Nanobody mutants against the amidase AmpD

The target is the bacterial 1,6-anhydro-N-acetylmuramyl-L-alanine amidase AmpD: MTESHFRIENGYLCGVEFCHSPNQDERPKNTSPRLIVIHSISLPPGEFGGSGVRRLFMNELDFNEHPFYSQIKGLKVSSHFFIDRHGEIIQFVSCLKRGWHAGESTWRGEPNCNNYSIGIELEGTETGIFEVDQYASLKKLCVALVDCYPIEAALGHSHIAIPKGRKQDPGANFDWSELSSLGGIDTPR

The starting nanobody, numbered sequentially along its chain, is: DVQLVESGGGLVQPGGSLRLSCAASGFTFKYFNMGWFRQAPGKEREFIGAISKSGGSTFYAVSVKGRFTISRDNSKNTLYLQMNSLRPEDTAVYYCAALPGFDGEGDDYNYWGQGTLVTVSS

Predicted starting complex, target first:
């Protein structure tokens, strides 16, 4: 495959849709992204291809559309990027800003992973497999992030969440070897 | 209204067993990961383990691994904790929690049960 390179300018991935999420704030002063956190998400649960994820991150869920939506009313969350089943990317938060994706977390003894991480949501389930096109887009995005920021690791939400076991995404079927070509970046075994 | 009601607690001798149940209502149980937590007197709440929405994946804290088993029955909206080889340090109030699978800034979005007391005493 002839790969085009992604380019990030001032925290924005060029050439993809950007939807400004209200669920963000400033990173602590002098804090750069050092960690990529991989998640999985589907809304409605187990369903793909709709606008549920975009509307969740934009505080635009219609609570009459699905029983689950009323059960998460008031939830304010975001991630920097979302990658659908076809590998299409939406960005919701500038890489320079803090997204609200990690919750209570720690990495190498450092708490509050939202402060210093980039959140990437892959459309999928914790028990399913991810699509070839999702891995292709994810690899290109991660290369661009590593080129722009002092990224040291790419981990799953399950690896940083505390207490251990509180989060299980992206799940056991996420293939971490797809990211093994990112030189100098730690990934789960 | 969301309700999580734990049952099956009680007094048991060291080395004994108990099975806890958590009956869920007022929400769509199969859409939530579920967790067990406990709180001993004078201590912070401790995570024991979790089970995925489908029941296909489980995780256990080191303190209980090999002794405790988490299961769920989505057709009965019920979460279970089988506790074997109980020790006095397992004495605590045990809570189930429904985990919506998203983490917001600063707020606890879990649904919590009221707890059931387990006392392990000779």
């Amino acid at each position: 495959m002839t790969e085009s390179h992604f380019r990030i300018e001032n925290g924005y991935l060029c050439g993809v849709e950007f939807c400004h999420s209200p669920n963000q704030d400033e990173r602590p002063k002098n804090t750069s992204p050092r960690l990529i956190v991989i998640h999985s998400i589907s809304l409605p649960p187990g369903e793909f291809g709709g606008s549920g994820v975009r509307r969740l991150f934009m505080n635009e869920l219609d609570f009459n559309e699905h029983p689950f939506y009323s059960q998460i009313k008031g939830l304010k969350v975001s991630s920097h990027f979302f990658i659908d089943r076809h590998g299409e990317i939406i960005q919701f938060v500038s890489c320079l800003k803090r997204g609200w994706h990690a919750g209570e977390s720690t990495w190498r003894g450092e708490p509050n992973c939202n402060n210093y991480s980039i959140g990437i949501e892959l459309e999928g389930t914790e028990t399913g497999i991810f699509e070839v096109d999702q891995y292709a887009s994810l690899k290109k995005l991660c290369v661009a992030l590593v080129d722009c920021y002092p990224i040291e690791a790419a981990l799953g939400h399950s690896h940083i969440a505390i207490p251990k076991g509180r989060k299980q995404d992206p799940g056991a079927n996420f293939d971490w070897s797809e990211l093994s070509s990112l030189g100098g970046i730690d990934t789960p075994r | 209204d969301v309700q999580l009601v734990e049952s099956g607690g009680g007094l048991v001798q060291p080395g004994g067993s108990l099975r806890l149940s958590c009956a869920a209502s007022g929400f769509t149980f199969k859409y939530f990961n579920m967790g067990w937590f406990r709180q001993a007197p004078g201590k912070e709440r401790e995570f024991i383990g979790a089970i995925s929405k489908s029941g296909g994946s489980t995780f256990y804290a080191v303190s209980v691994k090999g002794r405790f088993t988490i299961s769920r029955d989505n057709s009965k909206n019920t979460l279970y904790l089988q506790m074997n080889s109980l020790r006095p340090e397992d004495t605590a109030v045990y809570y189930c929690a429904a985990l919506p699978g998203f983490d917001g800034e600063g707020d606890d979005y879990n649904y919590w049960g009221q707890g059931t007391l387990v006392t392990v005493s000779s």

All structures and binding effects here come from computation rather than measurement.

Is the G101→P mutant predicted to be a stronger binder than the starting design? Yes, much stronger. In the binder's CDR3, G101 offers only a backbone hydrogen bond to target K167. Proline keeps that bond and lays its ring against target F68 and I72, while binder F102 gains contact with target V77. The benefit probably comes from covering nonpolar surface, and perhaps from stiffening the loop. This mutant becomes the incumbent, the design on which further mutations are made.

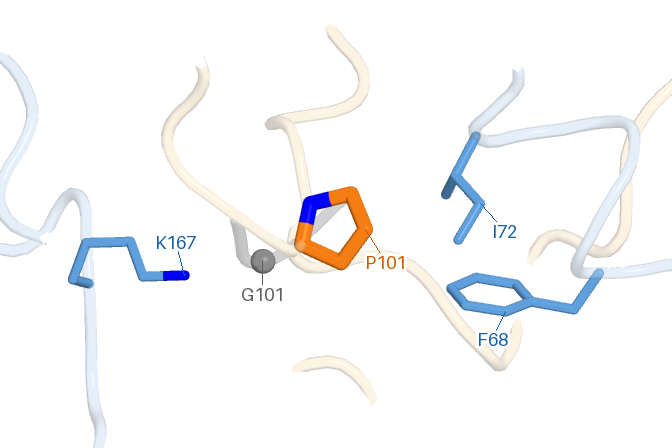
G101→P, with the old side chain in gray, the new one in orange, and target F68, I72 and K167 in blue. Dashes in these pictures mark polar contacts in a single prediction; the discussion ignores those that don't recur across predictions.

What verdict describes the predicted binding consequence of D103→Q? Decline. The CDR3 aspartate rests against target A102, G103 and H157, hydrogen bonds to H157 and forms a salt bridge with target R166. Glutamine still meets G103 and hydrogen bonds to R166, but gives up the charge pairing and the A102 and H157 contacts. New backbone hydrogen bonds from binder G104 to target G103 and N114 apparently fail to compensate, and the aspartate stays.

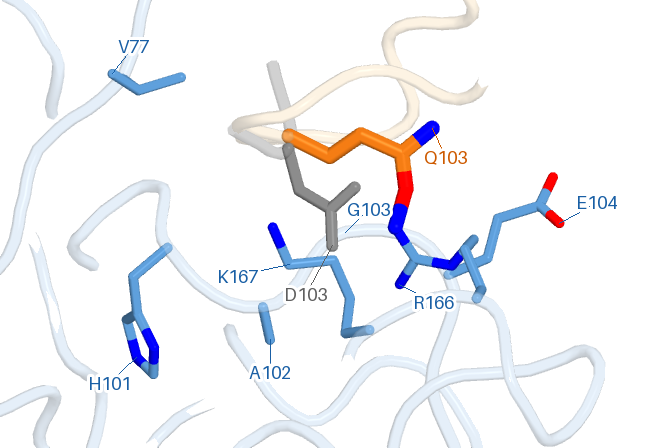
D103→Q, shown with target residues including A102, G103 and R166.

If D103→W is introduced, is binding predicted to drop? Yes, sharply. Tryptophan leans on target G103 and R166 but makes neither the salt bridge to R166 nor the hydrogen bond to target H157. A large neutral ring seems a poor substitute for a compact carboxylate at this polar site. The incumbent is unchanged.

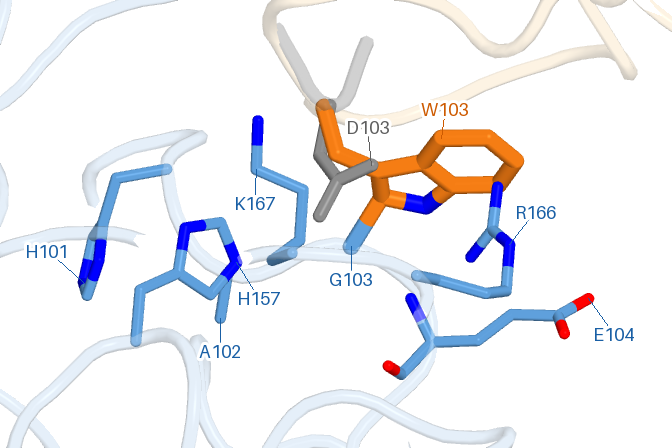
D103→W, shown with target residues including G103, H157 and R166.

Is Y31→F expected to favor binding or disfavor it? Neither, it seems. The CDR1 tyrosine lies against target P45, H66 and F68. Without the hydroxyl, the ring loses H66 but holds the other two, which suggests that the hydroxyl and the histidine contact add little. The incumbent keeps Y31.

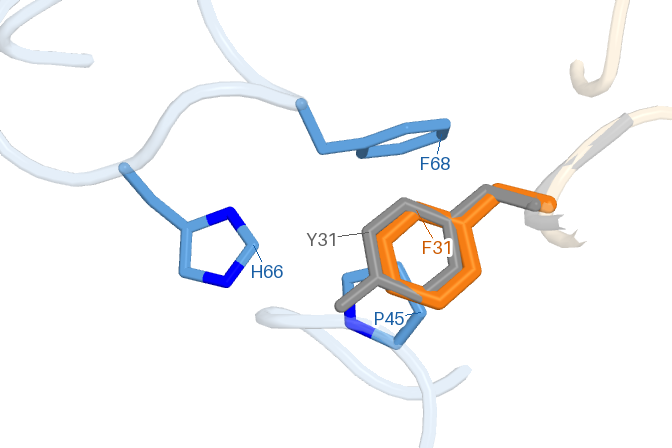
Y31→F beside target P45, H66 and F68.

Does the Y31→I mutant bind more strongly than the incumbent in the model? No, far more weakly. Isoleucine touches target P45 and F68, just as phenylalanine does, and binder G104 gains backbone hydrogen bonds to target G103 and N114. The contacts therefore do not explain the loss. Possibly a side chain that branches right next to the backbone fits this part of CDR1 badly. The mutation is dropped.

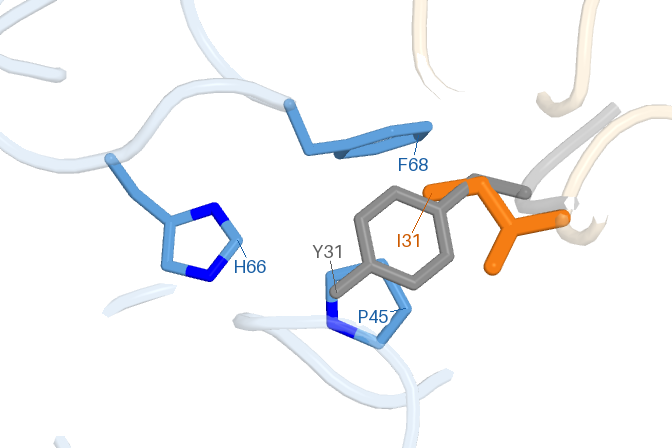
Y31→I beside target P45, H66 and F68.

What effect does F27→N have on predicted binding? None. F27, in CDR1, rests on target Q71, whereas asparagine only grazes target P67. Binder T28 trades its hydrogen bonds to Q71 for packing against P67 and Q71, and the backbone of binder V2 picks up a hydrogen bond to Q71. This part of the interface seems able to rearrange at little cost. F27 is retained.

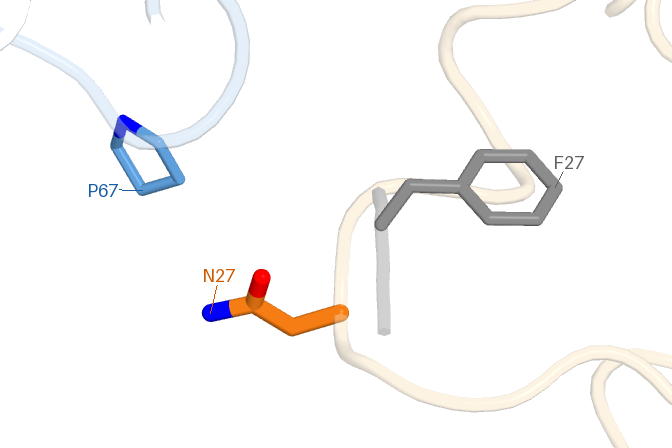
F27→N near target P67, with the old binder laid onto the new pose.

Assuming G104→W is introduced, is binding expected to fall? Yes, it is. The CDR3 glycine only brushes target K76 and V77, while tryptophan presses against target L75 and K76. The added contact does not account for the decline, but so bulky a residue may strain a turn that glycine adopts easily. The incumbent keeps G104.

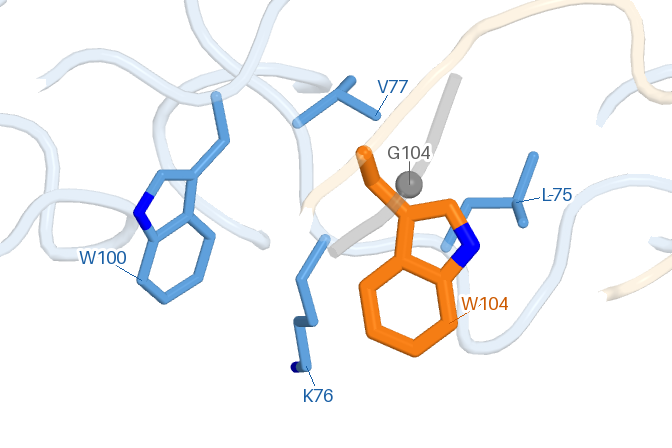
G104→W with target L75, K76, V77 and W100.

Does F102→Y help or hinder modelled binding? Neither, apparently. F102, in CDR3, sits in a hydrophobic pocket formed by target I41, L43, L56, F68, I72, L75 and V77. Tyrosine reaches the same residues, so the shared aromatic ring probably does the work, with the hydroxyl merely tolerated. Phenylalanine remains.

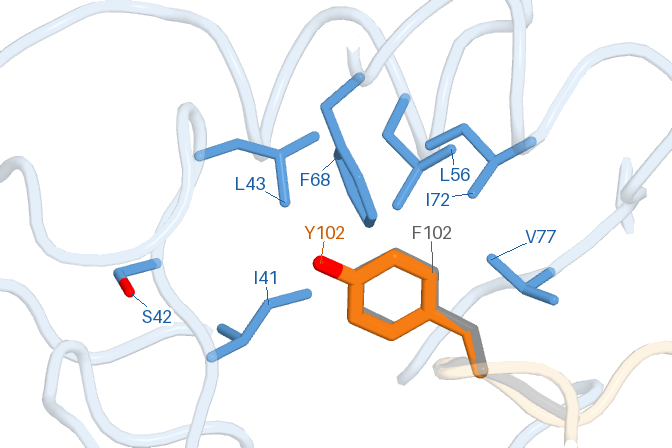
F102→Y among target residues including I41, L43, L56, F68, I72 and V77.

Is the S52→D mutant computed to be a stronger binder than the incumbent? No, about equivalent. The CDR2 serine makes only glancing contact with target Q168. Aspartate brings a negative charge close to the negative target E126, while binder N33 gains a hydrogen bond to E126 and binder S57 gains one to Q168. The repulsion and the new bonds may roughly cancel. S52 stays.

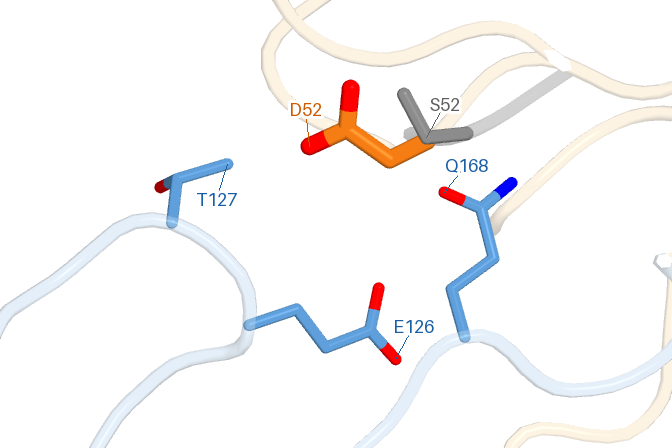
S52→D with target E126, T127 and Q168.

Which word sums up the expected effect of Y31→L on binding? None. Leucine keeps the CDR1 contacts with target P45 and F68 and lets go of target H66, so an aromatic ring appears unnecessary here. Isoleucine has the same size and partners yet fares far worse, which points to shape: leucine, like tyrosine and phenylalanine, is unbranched at its first side-chain carbon. The incumbent still carries Y31.

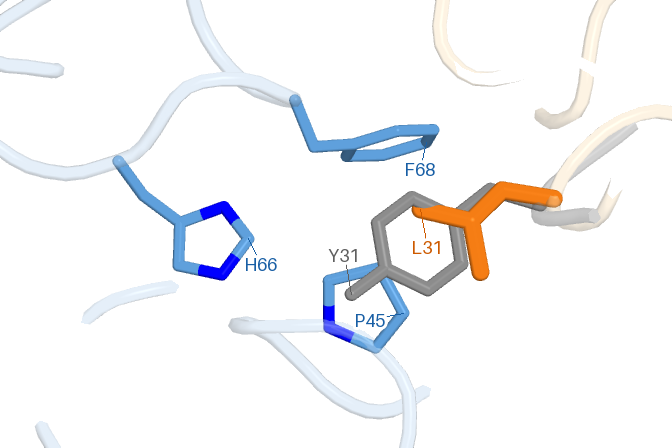
Y31→L beside target P45, H66 and F68.

Suppose L99→F is introduced: is binding predicted to drop? No, it is predicted to rise. The CDR3 leucine scarcely reaches target R166, whereas phenylalanine packs against it, plausibly because an aromatic face suits arginine's flat, positively charged end. Binder N33 also gains a hydrogen bond to the R166 backbone, and binder A50 meets target G165. These gains seem to outweigh losses in CDR1, where F27 leaves target Q71, T28 loses a hydrogen bond to it, and F32 leaves target F68. This mutant is the new incumbent, carrying F99 and P101.

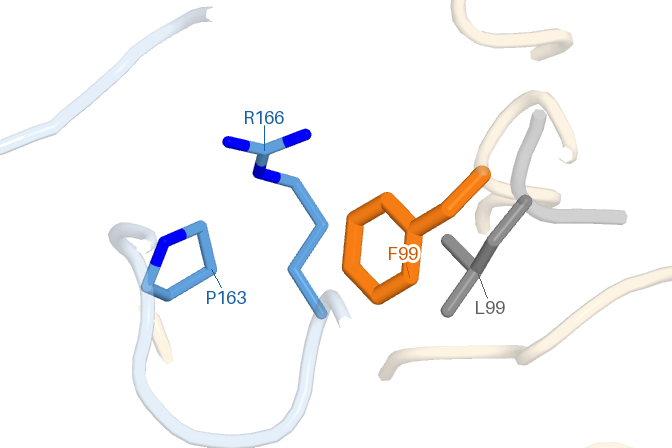
L99→F with target P163 and R166.

Is D103→S predicted to favor binding or disfavor it? It disfavors it. Serine can hydrogen bond to target R166, but it lacks the salt bridge, the hydrogen bond to target H157 and the packing against target A102, G103 and H157. As with glutamine, a neutral polar group seems to replace only part of what aspartate supplies. Binder T28 regains its hydrogen bond to target Q71, but the incumbent stands.

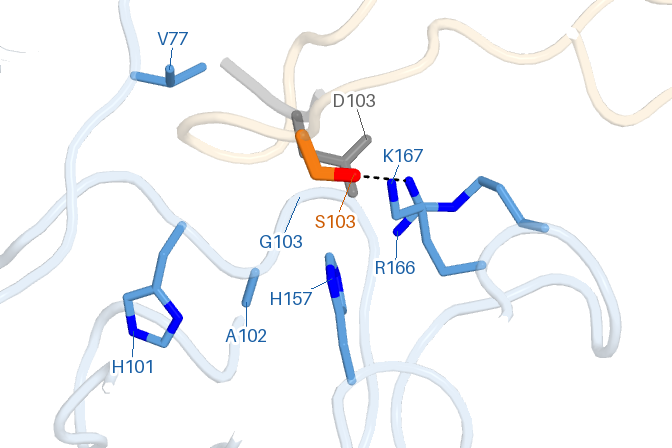
D103→S, shown with target residues including A102, G103, H157 and R166.

Is the N110→Y mutant expected to bind more strongly than the incumbent? Yes, more strongly. The CDR3 asparagine has no consistent contact with the target, while tyrosine reaches target R166, giving that arginine another aromatic partner alongside binder F99. This is a likely source of the gain, though renewed contacts from binder F27 and T28 to target Q71 may contribute. Y110 joins F99 and P101 in the incumbent.

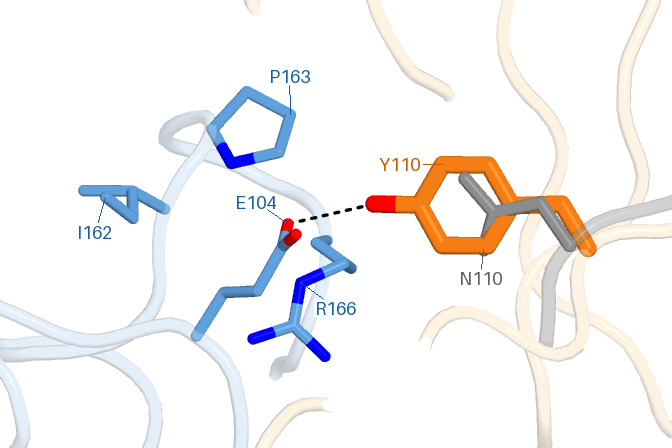
N110→Y with target E104, I162, P163 and R166.

What, is the computed binding consequence of F27→M? None. The CDR1 phenylalanine lies against target Q71, and methionine hardly reaches it. Together with the asparagine result, this suggests that the contact is worth little. The mutation is not carried forward.

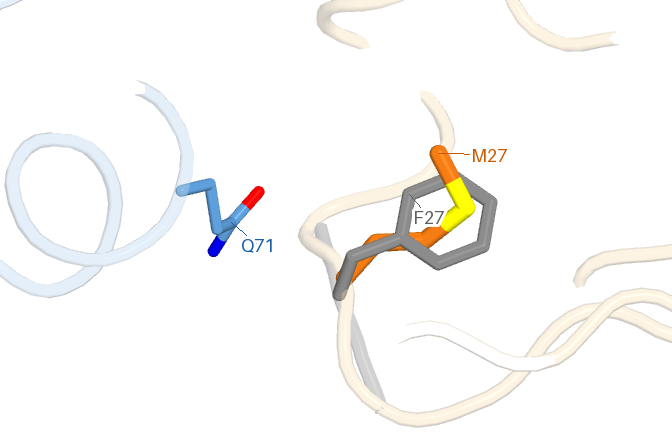
F27→M near target Q71.

With D103→V in place, is binding predicted to weaken? Yes, greatly. Valine touches only target G103, losing the salt bridge to target R166 and the hydrogen bond to target H157. Binder G104 also loses the backbone hydrogen bonds to target G103 and N114 that it makes in the current incumbent. Valine and tryptophan, which form no polar bond to R166, cost more than glutamine and serine, which do, so polar pairing appears central here. D103 is kept.

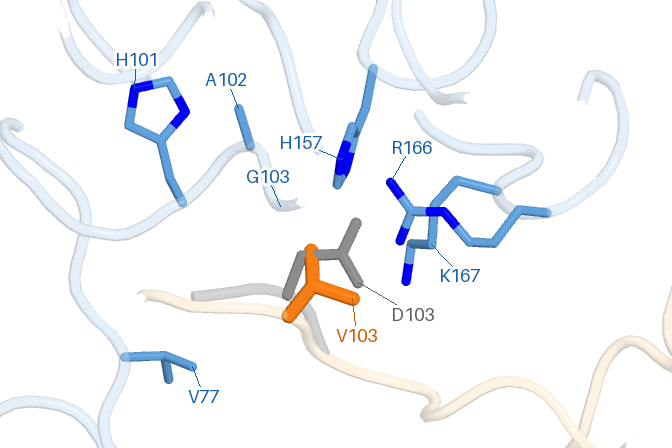
D103→V, shown with target residues including G103, H157, R166 and K167.

Does G104→S work for or against predicted binding? Neither, it seems. Serine exchanges glycine's backbone hydrogen bonds to target G103 and N114 for contact with target L75 and a hydrogen bond to the backbone of target K76. Nearby, binder D103 loses some packing, while binder E105 gains a hydrogen bond to N114 and escapes the like charge of target D25. The loop appears to accommodate a small side chain through an even trade. The incumbent keeps glycine.

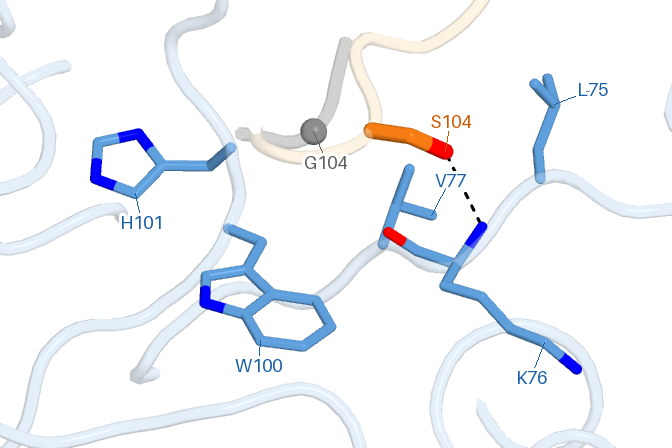
G104→S, shown with target residues including L75, K76 and V77.

Is the F99→S mutant modelled as a stronger binder than the incumbent? No, much weaker. Serine loses the ring's packing against target R166 and finds no lasting partner. Binder A50, P101 and Y109 also lose contact with target G165, I72 and L75, respectively. Binder D108 forms a salt bridge with R166 and Y109 comes to lie against it, but these do not restore predicted binding. The ring may thus both engage the arginine and brace CDR3. F99 stays.

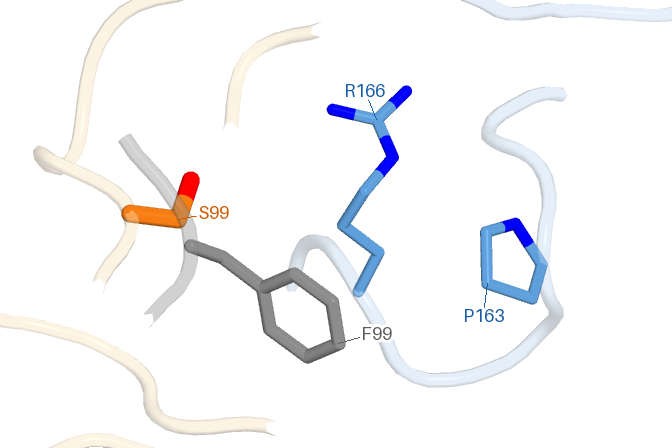
F99→S with target P163 and R166.

The best design overall combines L99→F, G101→P and N110→Y. It is predicted to bind far better than the start, and its interface is modelled with confidence. Its sequence is: DVQLVESGGGLVQPGGSLRLSCAASGFTFKYFNMGWFRQAPGKEREFIGAISKSGGSTFYAVSVKGRFTISRDNSKNTLYLQMNSLRPEDTAVYYCAAFPPFDGEGDDYYYWGQGTLVTVSS

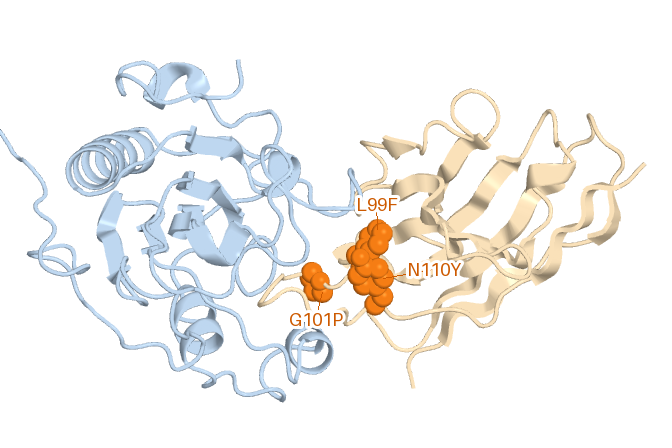
The final complex, with the target in pale blue, the binder in pale orange, and the side chains changed by L99→F, G101→P and N110→Y as orange spheres.

Against AmpD, the predictions favor an interface carried by CDR3. The target's hydrophobic patch around F68 and I72 suits proline at binder position 101, with phenylalanine or tyrosine at 102 filling the pocket. Target R166 is best served by aspartate at binder position 103, which also hydrogen bonds to target H157, and by aromatic rings at binder positions 99 and 110. In CDR1, position 31 can cover target P45 and F68 with tyrosine, phenylalanine or leucine, while binder positions 27 and 52 tolerate the changes tried. The predictions argue against replacing the binder's D103, especially with valine or tryptophan, shrinking 99 to serine, placing isoleucine at 31, or putting a bulky ring at 104, where glycine or serine fits.